Scientist: The target is a response regulator transcription factor from Bacteroidota, possibly just one domain of it: MNSKYHLLIVDENPYVADILIQTLKADFHITVANTGHDAARLLIQGNRFDCVLTELNLSVFSGLELTKLIRMSKLIFQTPIIVLSNAPDSNTRIECLEQGVDSYISKPFNPLEVKAKIHAILRRTAPAKEESPEQKSSHLPSEDKPSWQPKSRILSMLLRGYLVAQSA

The starting minibinder is: NDDDDDDDDELILALRGMEKKQDKGEFPSDEEFNKVWKLAVRLSGKSISKSYFAGFLKWLGIPVPERFFFLQ

Modelled complex:
Amino acid sequence: MNSKYHLLIVDENPYVADILIQTLKADFHITVANTGHDAARLLIQGNRFDCVLTELNLSVFSGLELTKLIRMSKLIFQTPIIVLSNAPDSNTRIECLEQGVDSYISKPFNPLEVKAKIHAILRRTAPAKEESPEQKSSHLPSEDKPSWQPKSRILSMLLRGYLVAQSA
Amino acid sequence: NDDDDDDDDELILALRGMEKKQDKGEFPSDEEFNKVWKLAVRLSGKSISKSYFAGFLKWLGIPVPERFFFLQ
């Protein structure tokens, strides 16, 4: 019983999404979110994706904010993330890498190159059956002194997105 | 000391539980709504009205009976 890997594609441009679907549908199950809001809903609703391809410039939640959302959740923090964008400045690229984006592809793109990069990332990041004593320790450096900060970073991000959506 | 990430997962699981009822065409009960609302107030550290929270849930795609939009 072969199961395909499941991709989330987040892009507000329907032509980009369609090109990616036509290129990738033979190899992958594909879900498309046309906004950052829809992508955030899918991630919160418990959909598990093996890789996320996202544009940076999205309404409500940017691709960087979606990256932060994924990395802040113990349930999905290891999900591979590829950014596909046509307007990268150095500060944004640096922040993407710091937030855990696995690969960056500039538009315009070759769809076959995108497909190859997805396969390469899944080959490198797919969990091997290795013995791992930490199971869920996350290996994050622990801080000794938490500050007076909001207890939930995900809730804070979602509430800010809601506030922004109301003002539109 | 507990990890704030465990609290985020608790919130996400609660929201998923409410969303699963949508797949069956059901609405969350008053008890479920209040439980998740109390969780959100605790985790945000903010005074969030029930009516505002109902709008937030609707925005996330969780159906909320109309009566919740009039709660305090």

Colleague: All structures and binding effects here are computed estimates that only experiments could confirm.

Scientist: The first round is D3I, at a binder loop position with no steady target contact. Would it raise or lower binding relative to the start?

Colleague: Neither; predicted binding is about the same. Isoleucine finds no lasting partner either, so the start remains our reference, the best design so far.

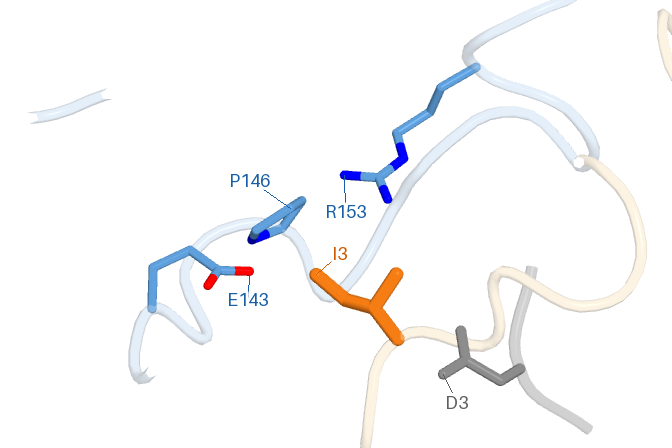
D3I near target E143, P146 and R153, with the old binder laid onto the new pose, the old side chain gray, the new orange and target residues blue. Here and below, any dashes link polar atoms that lie close in one sampled model; only those that persist from model to model count as bonds in the text.

Scientist: In the binder's helix 3, the G55 backbone hydrogen-bonds to target Y162. How does G55S look?

Colleague: Unremarkable, with modelled binding essentially unchanged, so the reference stays. Serine only grazes Y162, and binder F56 loses its backbone bond there, perhaps offset by one from binder G61 to target Q45.

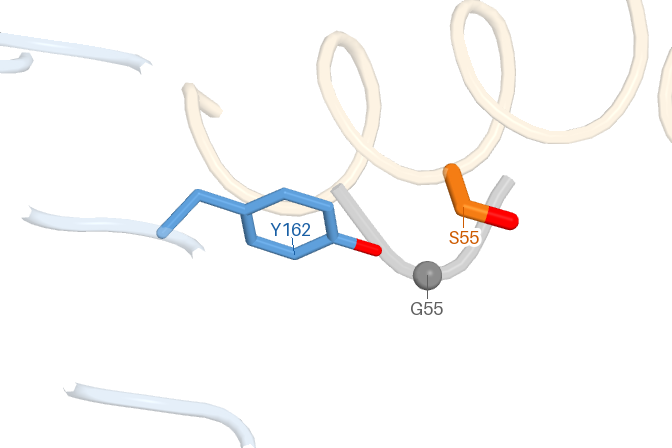
G55S beside target Y162.

Scientist: Binder D6 forms a salt bridge with target K74, D9 touches target S73 and L75, and F56 rests against target L155, L158, L159 and Y162. Do D6E, D9P and F56Y together leave affinity intact?

Colleague: No, predicted affinity drops sharply, and no reliable pose emerges. Proline may disturb helix 1, or tyrosine's hydroxyl may suit the leucine patch poorly, but the mutations can't be separated.

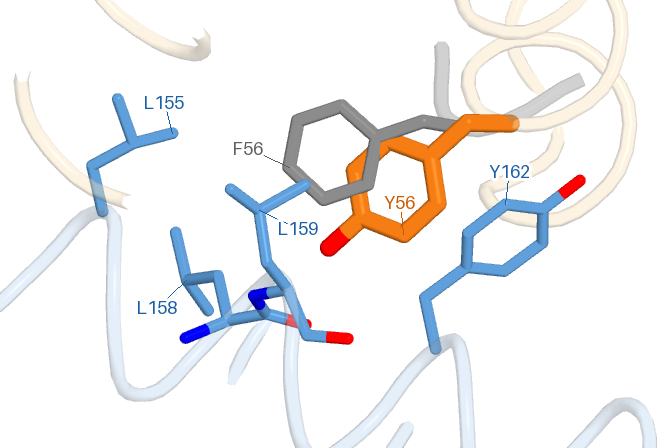
F56Y laid onto the earlier pose, near target L155, L158, L159 and Y162.

Scientist: Binder L11, in helix 1, touches target L155. Should I worry that L11I might wreck binding?

Colleague: No, it is predicted to enhance binding greatly, and becomes the reference. Isoleucine still meets L155, while binder D7, I12 and I48 gain contacts with target K151, I154 and L159, respectively. Branching nearer the backbone may let the surrounding surfaces fit more closely.

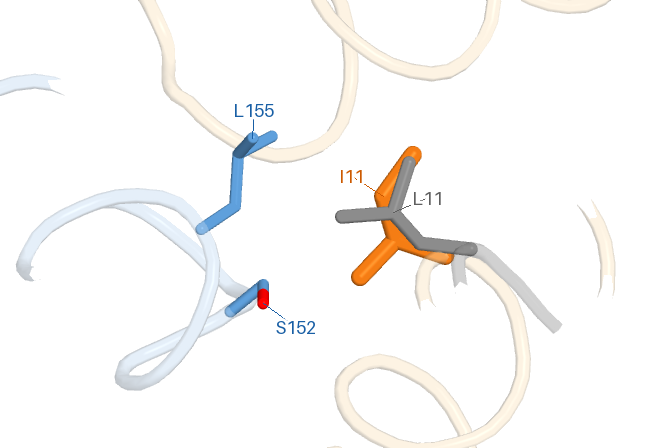
L11I beside target S152 and L155.

Scientist: Binder W59, in helix 3, hydrogen-bonds to target H37 and nestles among target H37, V60, F61, G161, Y162 and A165. Would W59F raise or lower binding?

Colleague: Neither, by prediction, so tryptophan stays. Phenylalanine keeps the packing and the backbone bond to H37, suggesting that the lost side-chain hydrogen bond is dispensable.

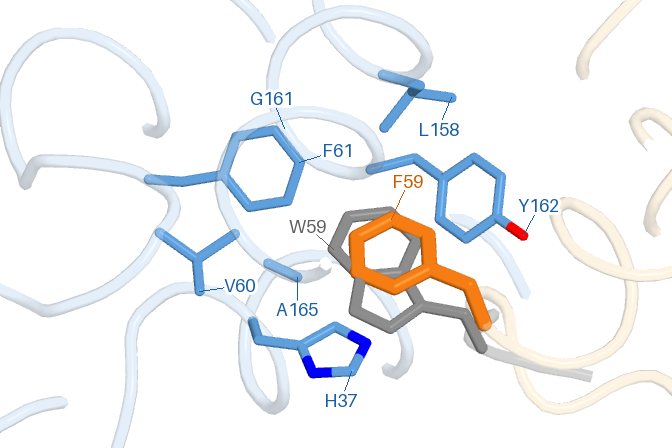
W59F among target H37, V60, F61 and Y162.

Scientist: Binder E19 touches target Q45, L43 pairs backbones with target K151 and S152, and L60 contacts target I44. How do E19R, L43G and L60P look?

Colleague: Poor; computed binding deteriorates badly, with no dependable placement. Glycine could loosen helix 2 and proline could distort helix 3, though no single mutation can be blamed.

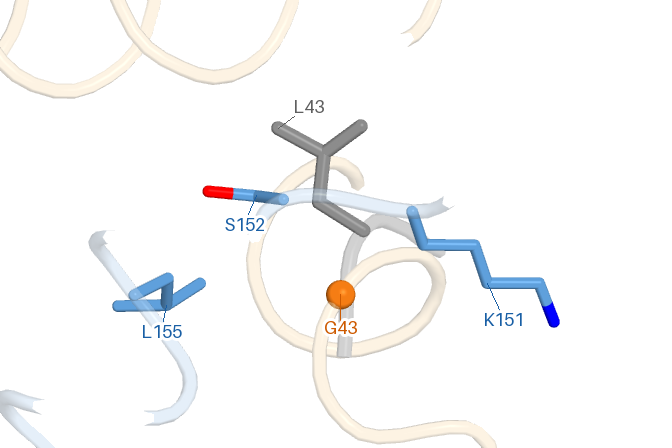
L43G beside target K151, S152 and L155.

Scientist: Next come E19L, Y52I and W59S. Binder E19 and W59 have those same partners, while Y52 touches target Y162 and hydrogen-bonds to target Q166. Is affinity intact?

Colleague: No, expected affinity plunges, and the pose is uncertain. Removing two aromatic rings from helix 3 plausibly strips away packing, although E19L may contribute.

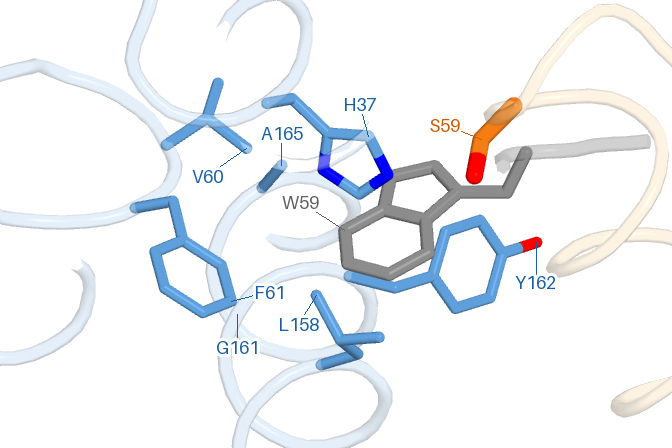
W59S among target H37, V60, F61 and Y162.

Scientist: Binder D8, in helix 1, hydrogen-bonds to target S152 and the backbone of target R153 and I154, and forms a salt bridge with R153. Should D8F worry me?

Colleague: Yes, binding is predicted to worsen greatly, without a trustworthy pose. Phenylalanine's ring cannot replace those bonds and is probably too bulky for this polar site.

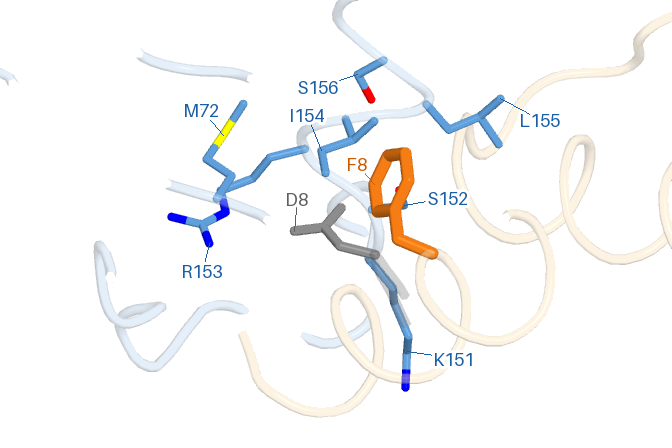
D8F laid onto the earlier pose, near target S152, R153 and I154.

Scientist: Binder loop residue D5 contacts target K74, H139 and S142, and pairs its charge with target R153. Binder P63 and F70 have no steady partners. Would D5L, P63N and F70Y raise or lower binding?

Colleague: Raise it, the predictions say, and all three enter the reference. None of the new residues holds a target contact. Binder D7 and L43 gain packing with target S152 and K151, respectively, while binder D8 loses its salt bridge. These contacts don't clearly explain the gain.

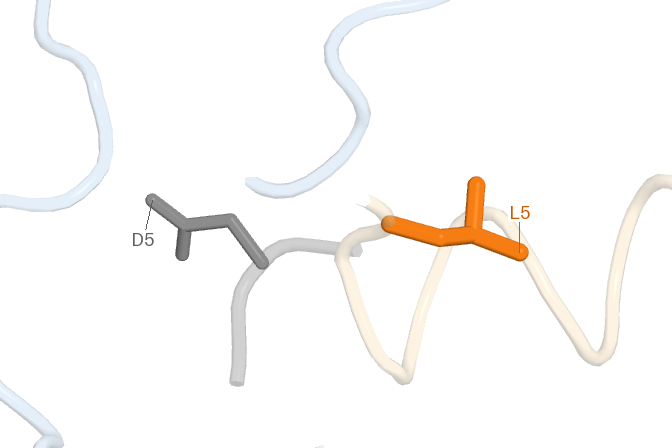
D5L, with the old binder laid onto the new pose and no target residue close enough to draw.

Scientist: Binder L13, in helix 1, leans on target L75. How does L13R look?

Colleague: Poor; modelled binding weakens. Arginine still reaches L75, and target I44 trades contact with binder L60 for binder L15. A charged group probably suits the greasy L75 less well than leucine does.

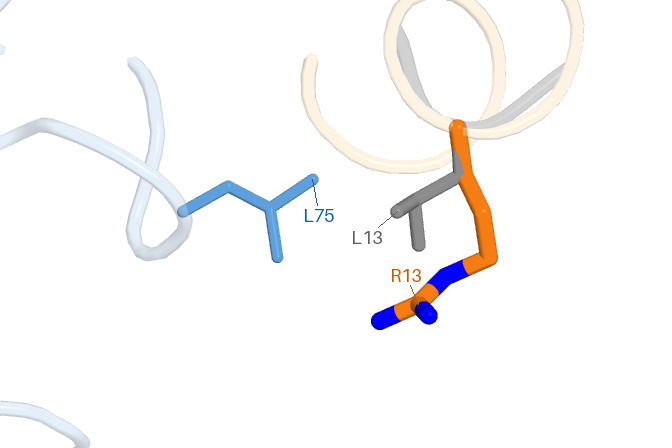
L13R beside target L75.

Scientist: Binder D8 still bonds to target S152, R153 and I154, E19 touches target Q45, and the binder's terminal Q72 has no steady partner. Do D8N, E19M and Q72N leave affinity intact?

Colleague: Yes, predicted affinity holds, and the reference stays. Asparagine keeps aspartate's hydrogen bonds, suggesting that they matter more than charge. Methionine adds target I44, though binder L43 and L60 each lose some packing.

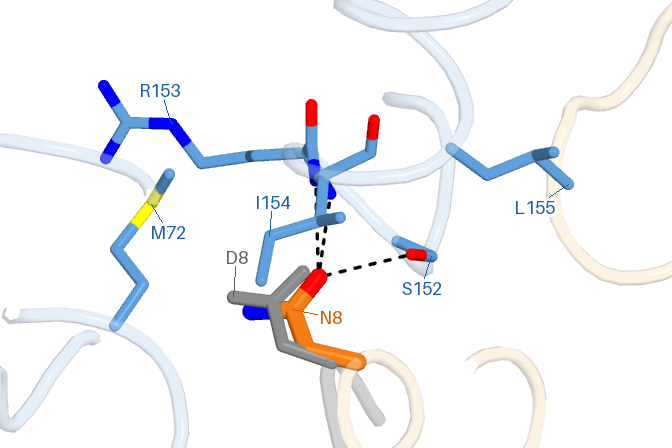
D8N beside target S152, R153 and I154.

Scientist: Binder M18, in helix 1, makes no lasting target contact. Could M18L wreck binding?

Colleague: No, it seems to leave computed binding alone, probably because leucine doesn't engage the target either. It isn't carried forward.

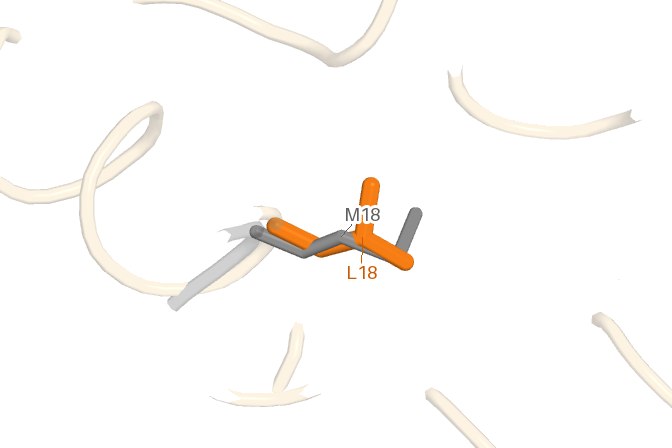
M18L, with no target residue close enough to draw.

Scientist: Back to binder W59, among target H37, V60, F61, G161, Y162 and A165. Would W59L raise or lower binding?

Colleague: Lower it greatly, by prediction. Leucine reaches only H37 and Y162, without the hydrogen bonds, and binder Y52 loses its bond to target Q166. Since phenylalanine is tolerated, this site appears to need a broad aromatic ring.

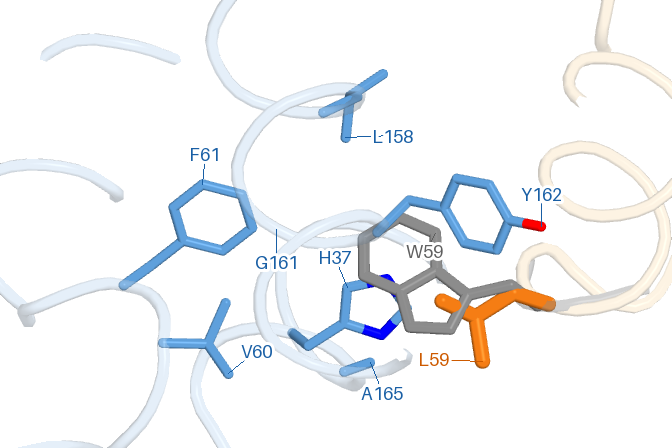
W59L among target H37, V60, F61 and Y162.

Scientist: Binder E19 touches target Q45, while binder Q22 and F68 lack steady contacts. How do E19M, Q22A and F68M look?

Colleague: Promising: predicted binding improves, making this the reference. Binder M19 spans target I44 and Q45, and binder R16 gains a bond to the backbone of target L75. The other two new residues stay unengaged. Methionine plausibly suits the hydrophobic I44, but its earlier combination only ties, so it can't take sole credit.

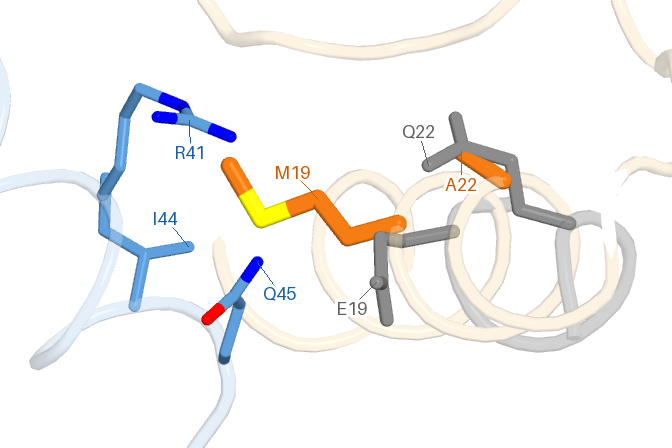
E19M and Q22A near target R41, I44 and Q45.

Scientist: Binder D9 hydrogen-bonds to target S73 and K74, I11 touches target L155, and F56 covers target L155, L158, L159 and Y162. Do D9A, I11V and F56L leave affinity intact?

Colleague: No, modelled affinity falls steeply. Alanine merely touches K74, and leucine misses L155, though valine keeps it. Smaller side chains likely sacrifice both hydrogen bonding and fit, in unknown shares.

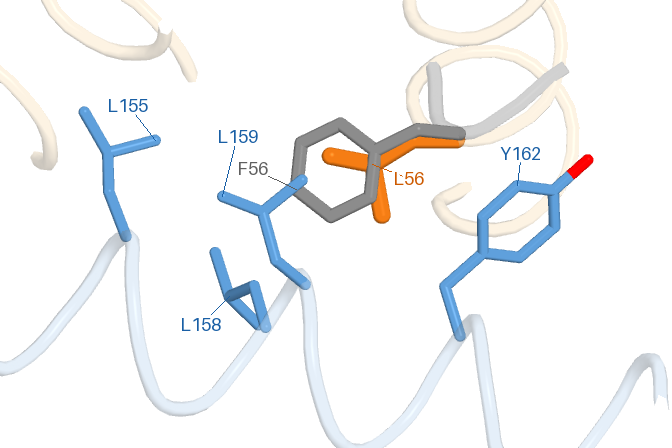
F56L beside target L155, L158, L159 and Y162.

Scientist: Binder R42 has no steady partner, Y52 meets target Y162 and Q166, and the L60 backbone bonds to target R41. Should I worry about R42M, Y52F and L60H?

Colleague: Yes, binding is expected to be far worse, and the binder can't be placed reliably. Phenylalanine lacks tyrosine's hydrogen-bonding hydroxyl and histidine is more polar than leucine, but the cause remains unresolved.

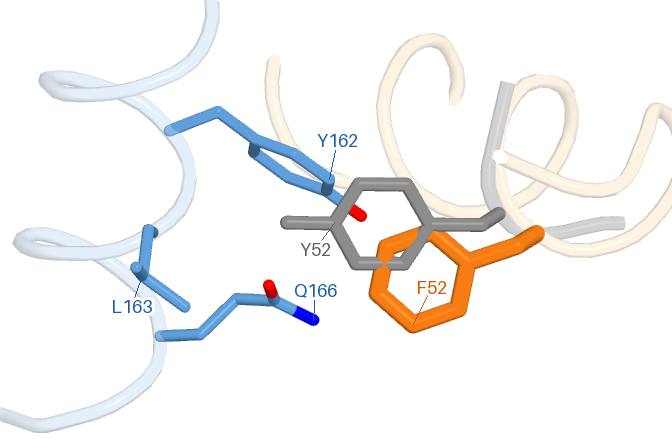
Y52F laid onto the earlier pose, near target Y162, L163 and Q166.

Scientist: Binder R16, in helix 1, bonds to the backbone of target I44 and L75 and lies against target Q45, G46 and L75. Would R16Y raise or lower binding?

Colleague: Lower it sharply, the predictions say. Tyrosine keeps only the Q45 and G46 contacts, and binder D9 and I12 also lose target L75. Arginine's long reach and hydrogen-bond donors probably bridge these two stretches of the target.

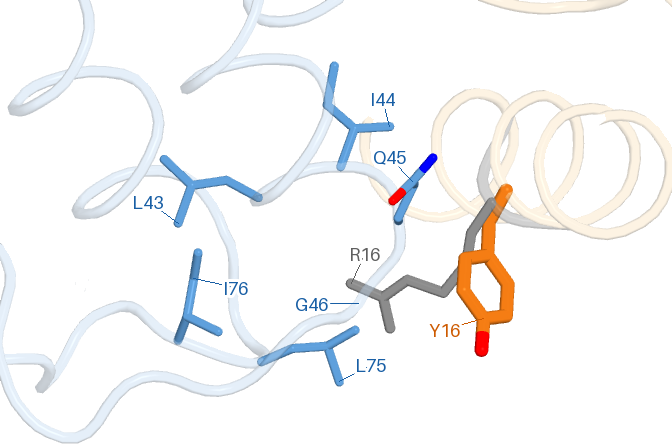
R16Y near target I44, Q45, G46 and L75.

Scientist: Binder D9 bonds to target S73 and K74, D23 grazes target Q45, and binder L43 pairs backbones with target S152. How do D9I, D23K and L43Y look?

Colleague: Poor; computed binding deteriorates severely, leaving no convincing pose. Isoleucine cannot make aspartate's side-chain bonds, and tyrosine may crowd the target loop around S152, though neither effect is isolated.

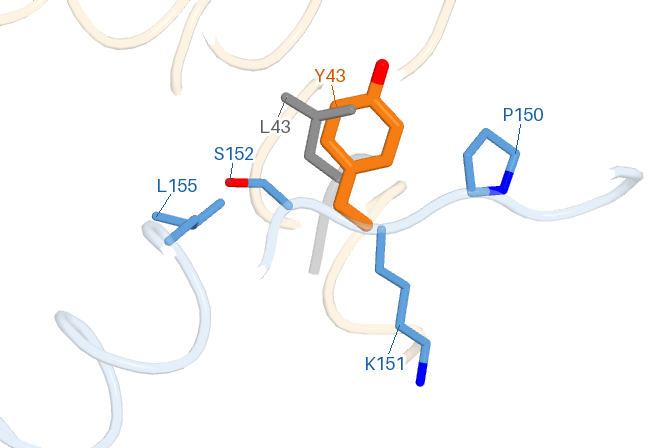
L43Y laid onto the earlier pose, near target P150, K151, S152 and L155.

Scientist: Binder R16 bridges target I44 and L75, while in the binder's helix 2, R42 is unengaged and S44 skims target L155 and L159. Do R16L, R42K and S44E leave affinity intact?

Colleague: No, predicted affinity drops heavily. Glutamate bonds to target S156 and touches L159, but leucine keeps only target Q45, and binder D9 loses its bond to target S73. Given R16Y, losing arginine is a likely contributor.

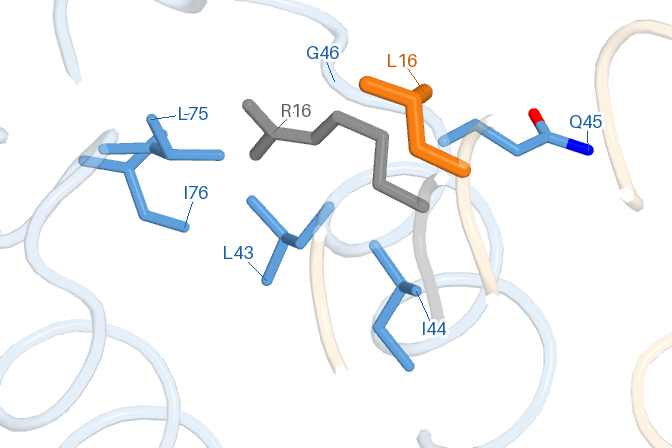
R16L near target I44, Q45, G46 and L75.

Scientist: Which design comes out best?

Colleague: The one carrying D5L, L11I, E19M, Q22A, P63N, F68M and F70Y. It has a confidently modelled interface and is predicted to bind far better than the start: NDDDLDDDDEIILALRGMMKKADKGEFPSDEEFNKVWKLAVRLSGKSISKSYFAGFLKWLGINVPERMFYLQ

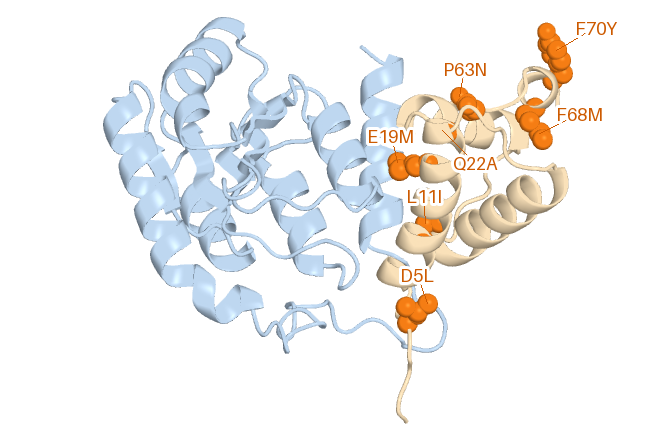
The final complex, with the target pale blue, the binder pale orange and side chains that differ from the start as orange spheres.

Scientist: So what does this target want from a binder?

Colleague: On binder helix 1, the predictions favor isoleucine at 11 against target L155, the only gain traced to a single mutation. Hydrophobic residues at 12, 13 and 19 cover target I44, L75 and I154. Around them, the preference is for a small hydrogen-bonding residue at 8, arginine at 16 to reach the target backbone, and probably aspartate at 9, which is never changed alone.

On helix 3, they favor tryptophan or phenylalanine at 59. Binder Y52, F56 and L60, plus L43 in helix 2, look worth keeping, though that evidence comes from combined mutations. The predictions argue against a bulky ring at 8, arginine at 13, replacing arginine at 16, a nonaromatic residue at 59 and, less certainly, introducing proline or glycine into the contacting helices.